# Tuning a minibinder against a P-loop hydrolase

The target is a P-loop containing nucleoside triphosphate hydrolase protein from Pentapetalae.

Target sequence: MIAVIVAMKGHPGTGKSTIAEAIATSLRCPLLDKDDIRDATLSLSSATSTSALNDLSYDALWRIAATQIRLGLSVVLDSPLSRRHHLDRILTIAGNHSVFIVECRPSDLDEWRRRLERRGAEEGGGHKPATWQDLERLLEVYGGCSEYDVGEVPRLVVDTTGPGGIHGVLSSVMEFIDLHRARAHAHHQQL

Starting binder sequence: MSSERLRELAEELLELLEEHEDDDLDPESQWYIMLDVIKKAGMSLEERFEFWRIFDEVRAEKRQ

In silico complex, binder last:
Amino acid sequence: MIAVIVAMKGHPGTGKSTIAEAIATSLRCPLLDKDDIRDATLSLSSATSTSALNDLSYDALWRIAATQIRLGLSVVLDSPLSRRHHLDRILTIAGNHSVFIVECRPSDLDEWRRRLERRGAEEGGGHKPATWQDLERLLEVYGGCSEYDVGEVPRLVVDTTGPGGIHGVLSSVMEFIDLHRARAHAHHQQL
Amino acid sequence: MSSERLRELAEELLELLEEHEDDDLDPESQWYIMLDVIKKAGMSLEERFEFWRIFDEVRAEKRQ
């Protein structure tokens, strides 16, 4: 199998991390979670700016991802992918390897709210929105910055609030990846 | 915690965000600043709801 990058995209509470874990399990490849890295920097918050720590966490994510690709390992990147330059960095890391975007976008807002608030009640939210009002604030702050054009990068939009649940979403994702891996392989063999 | 304390935190958050306006602070970092205030204060989910309401009031007052 030719190594690939699966880049997650989406807002908190959309089921993105659950799907990311399932993809990495199915591919038997590393999952790199930007939030794990950012959380490790929290003890430095009094020593440097929030922006610098966020940049550091992305730089670490990119360096680790590049190592996996160099070693011939696929990788799942779990980040919001909220800015175009993040995608540009992923494309640079991938080089000739394929990049696939899996975007989690719930269509059932009542179910999205229920899931978000249930998680918040059980876990306290951490660094993620814990209430629907938290999410609305996050979306206001983002101001649509995540809605950039991904160009020709293959992108599958999935709805984790749909009737098929997580299993249905995972099946769709794996079919998407397999199809585009097959297309990428055929393209490289064109001489 | 009291509504008075939540208002103090909301004013502190607004000042923190205003201090970074000229630094071209990205949206993700803005959100982390907001979360940091909430987490350090130990806000319950109900207090978060009230906090955001108060924050909107404070922000509207400063725009006048």

All structures and outcomes here are computed predictions, not measurements, and real binding may differ.

## The two contact helices

What happens when the starting binder, our first baseline, takes P27V+E28L+W52D? On its second helix, P27 rests against target V141, Y142 and C145, while E28 forms a salt bridge with target K34 and a hydrogen bond with Y58. On its third helix, W52 lies against target Q133 and R137 and hydrogen-bonds to D134.

The mutant ranks far worse. It has no reliable predicted placement on the target, and the three mutations' effects cannot be separated.

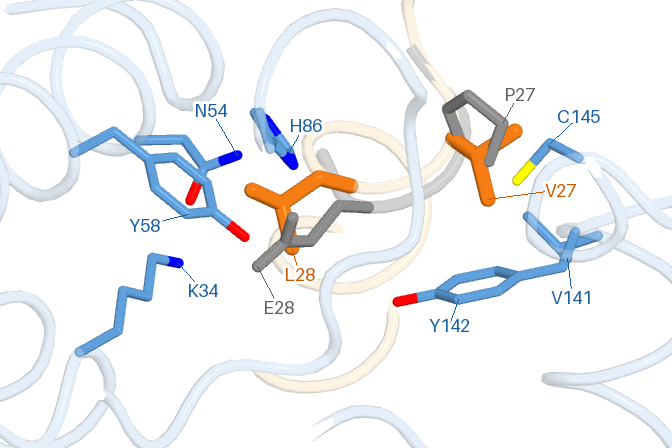
E28L and P27V are overlaid on the baseline pose near target K34, Y58, V141 and Y142, with old side chains gray, new ones orange and target residues blue. Dashes in these pictures mark polar contacts in a single prediction; the text goes by what most predictions agree on, which may be fewer bonds.

How does E28Y fare alone, putting an aromatic ring where glutamate meets target K34, N54 and Y58?

It comes out far behind in the prediction, with an uncertain binding position. Tyrosine cannot supply the negative charge that pairs with target K34, which may be part of the cost.

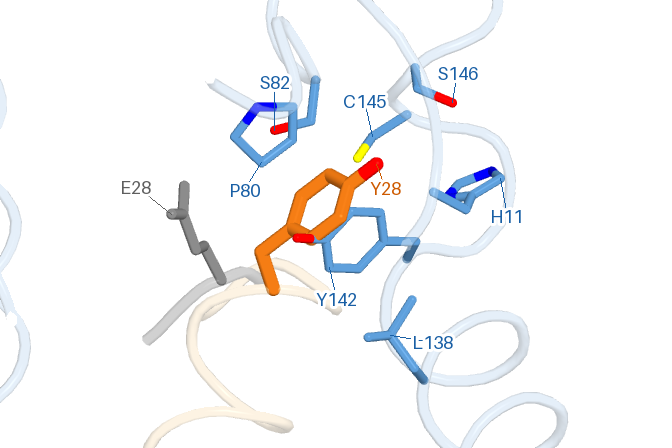
E28Y is overlaid on the baseline pose near target P80, L138 and Y142.

What about F49D, which swaps a third-helix phenylalanine touching target Q133 for a small acidic residue?

This mutant ranks better and becomes the baseline. D49 keeps the contact with target Q133 and adds a hydrogen bond to T131, suggesting that this polar patch suits a hydrogen-bond acceptor more than an oily ring.

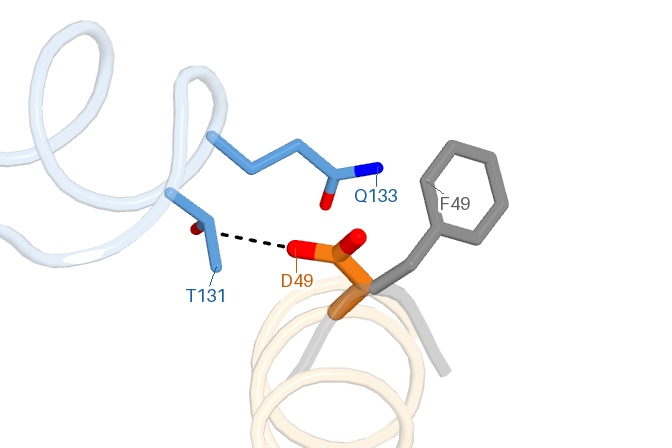
F49D is shown beside target T131 and Q133.

## Around the second helix

The binder's Q30 leans on target V141, so what does the more hydrophobic Q30M do?

It lands far behind the baseline. Methionine touches the same valine, and the contacts do not explain the drop.

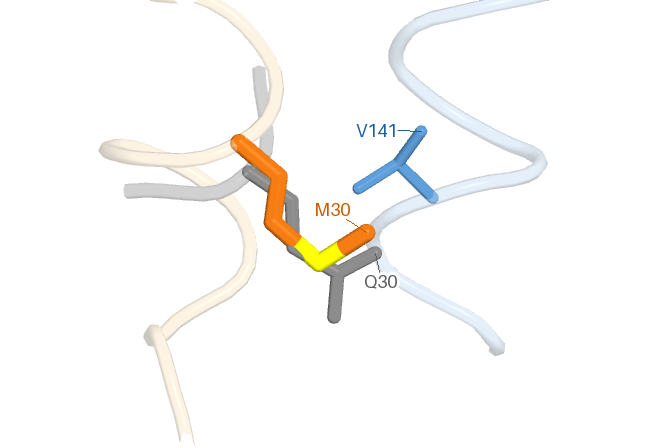
Q30M is shown with target V141.

Where does D26E+L35I+K40M rank? In the binder, loop residue D26 grazes target R83, L35 sits against target H127 and K128, and K40 has no consistent partner.

It ranks far worse. The prediction cannot place this binder with confidence, so the cause stays unclear.

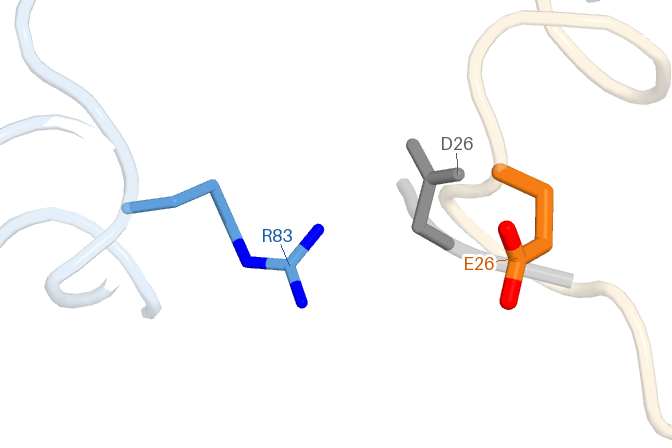
D26E is overlaid on the baseline pose beside target R83.

## Aromatic residues and charged pairs

What follows from W52Y, a smaller aromatic where the binder's tryptophan meets target Q133, D134 and R137?

The mutant comes out far behind. Tyrosine still reaches all three residues and hydrogen-bonds to target D134. Elsewhere some contacts appear, but binder D49 loses its hydrogen bond to target T131, and binder M34 loses touch with target V141. The larger tryptophan may help seat the surrounding interface.

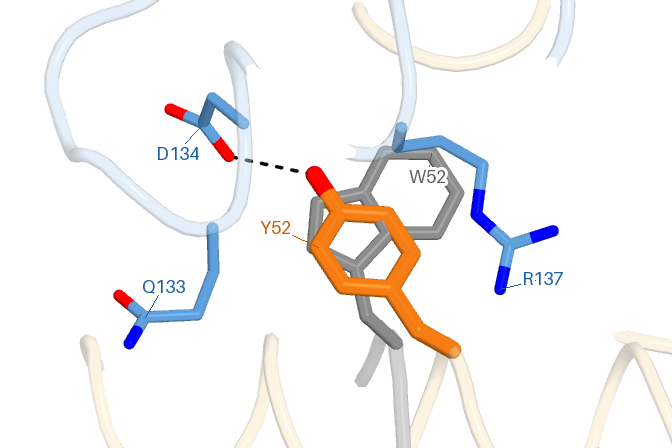
W52Y is shown among target Q133, D134 and R137.

How about E28Q+S29N+L35F? These change the binder's salt bridge partner for target K34, the serine against target S51, and the leucine beside target H127 and K128.

Together they rank far worse. Q28 hydrogen-bonds to target K34 and Y58, N29 does so to target N54 and D55, and F35 meets target G126 and H127. The new contacts may fail to repay the lost salt bridge, though any of the mutations could be responsible.

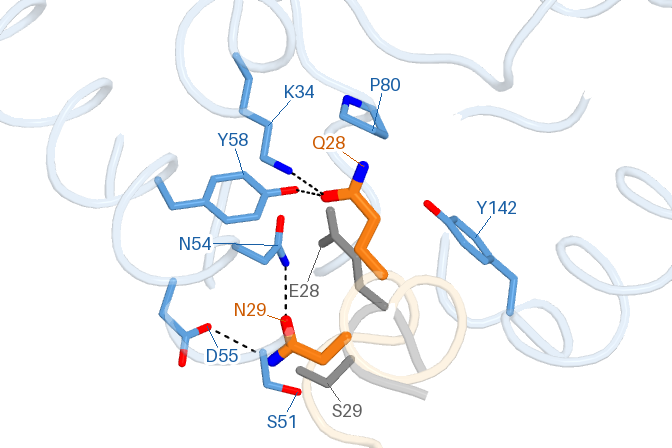
E28Q and S29N are shown with target K34, S51, N54, D55 and Y58.

What does F55W do at a third-helix position that only brushes target R137?

The ranking is essentially unchanged, and the baseline keeps F55. Tryptophan also hardly reaches the arginine, so its extra bulk probably goes unused.

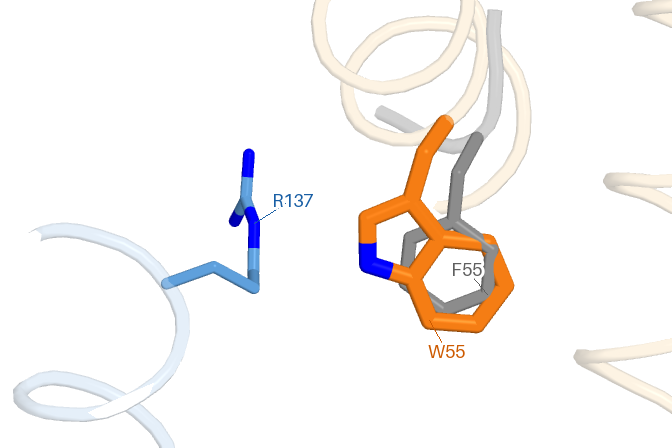
F55W is shown near target R137.

What if the binder takes Y32N+K40F+R48Y? Its Y32 hydrogen-bonds to target K34 and touches T50, N54 and H127. Its K40 makes no lasting contact, and its R48 forms a salt bridge with target D134.

This mutant falls far behind, without a dependable pose. Removing both a broad aromatic contact and a charge pair is a plausible cause.

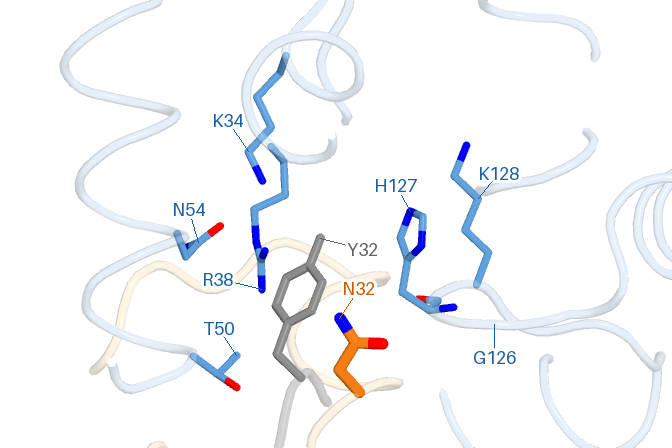
Y32N is shown among target K34, T50, N54 and H127.

How does the third helix respond to R48D+D49S+W52F? Binder R48 and W52 both engage target D134, while binder D49 hydrogen-bonds to target T131.

The result ranks far worse, and its placement is unreliable. An aspartate at position 48 could repel target D134, and phenylalanine lacks tryptophan's hydrogen-bond donor, but neither effect is tested alone.

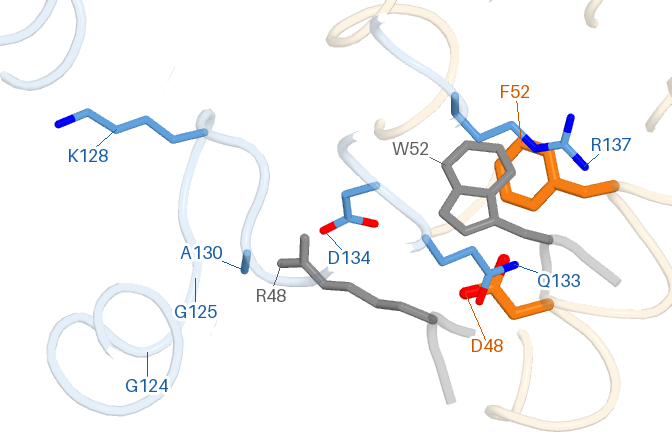
W52F and R48D are shown near target Q133, D134 and R137.

## The patches around target S51 and T131

What comes of S29V, which replaces the binder's small polar contact with target S51?

It comes out ahead and joins F49D in the baseline. Valine touches target T50, S51 and N54, while binder E28 gives up its contact with N54. The branched side chain probably covers this stretch of target helix more fully than serine.

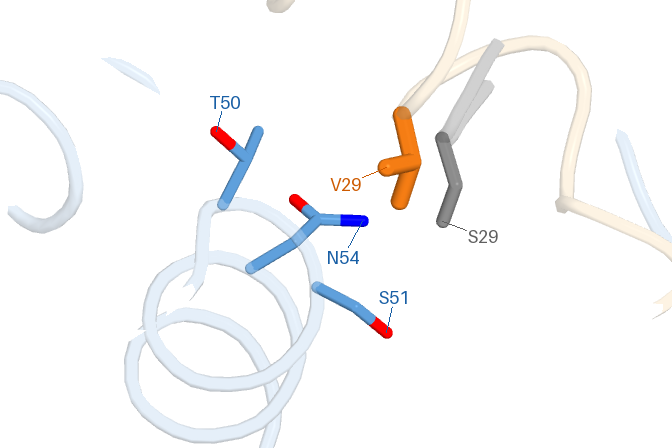
S29V is shown with target T50, S51 and N54.

And L35M+L45N+R53D? Binder L35 rests on target H127, L45 touches target T131, and R53 only skims target Q133.

The combination ranks better, and all three mutations carry forward. M35 and N45 keep the same partners, while D53 gains a hydrogen bond to target Q133. Short polar residues may suit this patch, as with F49D, but no single mutation can claim the gain.

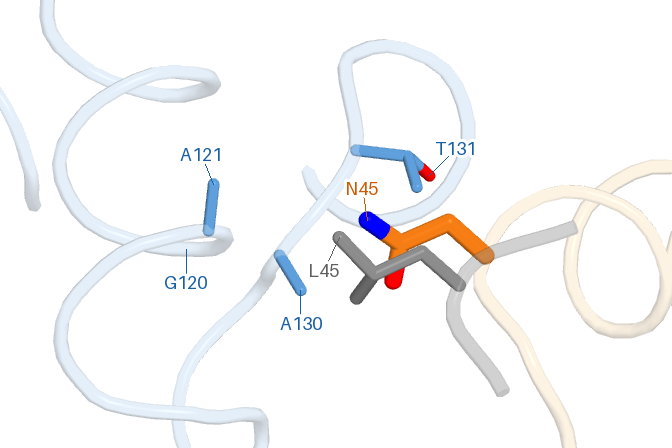
L45N is shown near target A130 and T131.

## Contacts with target K34, D134 and H127

What is the effect of Y32T+R48K+W52E? Binder Y32 now spans target K34, R38, T50, N54 and H127, while binder R48 and W52 share target D134.

The mutant ranks far worse, with no trustworthy arrangement on the target. Lysine preserves the charge at position 48, so the loss of two large aromatics seems the likelier explanation.

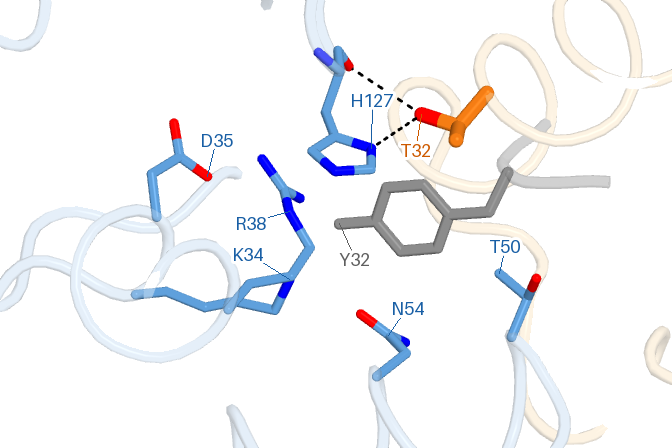
Y32T is shown among target K34, R38, T50, N54 and H127.

Where does E28G land, removing the side chain that pairs with target K34 and hydrogen-bonds to Y58?

It comes out behind the baseline. Glycine makes only a glancing contact with target Y142. Every tested replacement of E28 removes its charge and appears in a lower-ranked mutant, suggesting that the salt bridge matters.

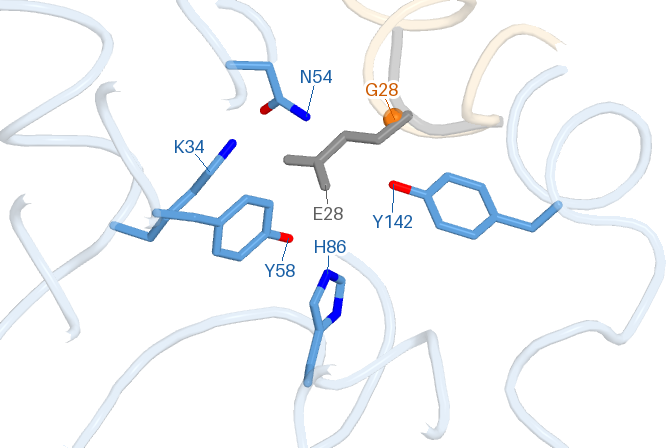
E28G is shown with target K34, Y58 and Y142.

How does M35A+D36N+N45A compare? Binder M35 touches target H127, D36 lightly brushes target T50, and N45 sits against target T131.

It falls far behind, and the prediction leaves its position in doubt. The alanines may be too short to maintain those contacts, although D36N could also contribute.

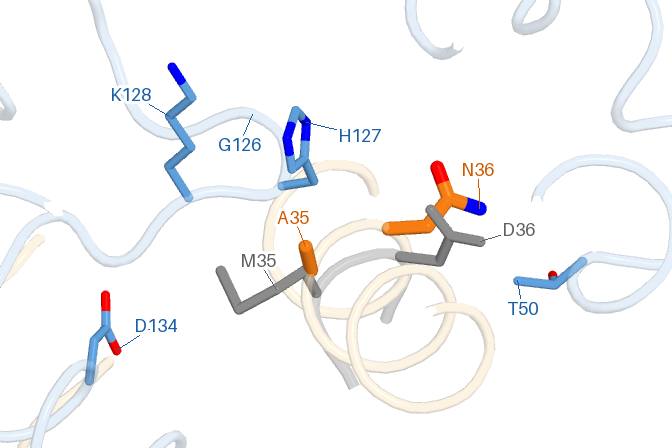
M35A and D36N are overlaid on the baseline pose near target T50, H127 and K128.

## The interface as a whole

The best design carries S29V+L35M+L45N+F49D+R53D and ranks far better than the start, with a confidently predicted interface.

Final binder sequence: MSSERLRELAEELLELLEEHEDDDLDPEVQWYIMMDVIKKAGMSNEERDEFWDIFDEVRAEKRQ

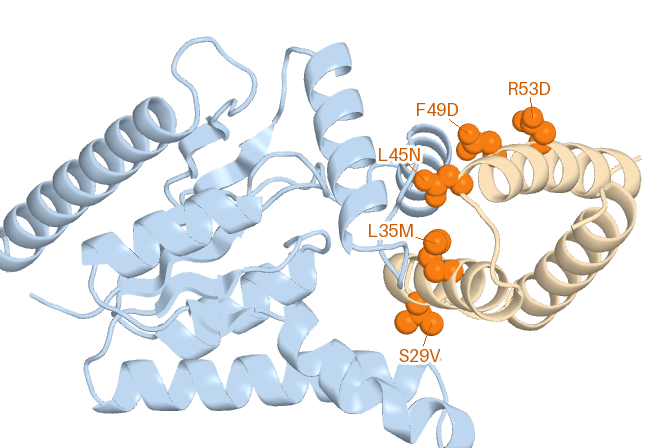
The final complex shows the target in pale blue and the binder in pale orange, with mutated side chains as orange spheres.

On the binder's second helix, the predictions favor glutamate at 28 for target K34 and Y58, valine at 29 against target T50, S51 and N54, and glutamine over methionine at 30. Binder W31 and Y32 provide broad aromatic contacts, though W31 is never varied and Y32 changes only in combinations. Leucine or methionine at 35 covers target H127.

On the third helix, they favor tryptophan at 52 and short polar residues facing target T131 and Q133, most clearly aspartate at 49. The best design also keeps salt bridges from binder R48, D56 and R59 to target D134, R137 and E140, respectively, none of them tested alone.

The predictions argue against removing the charge at binder position 28 or shrinking W52, even to another aromatic, and they show no benefit from extra bulk at 55.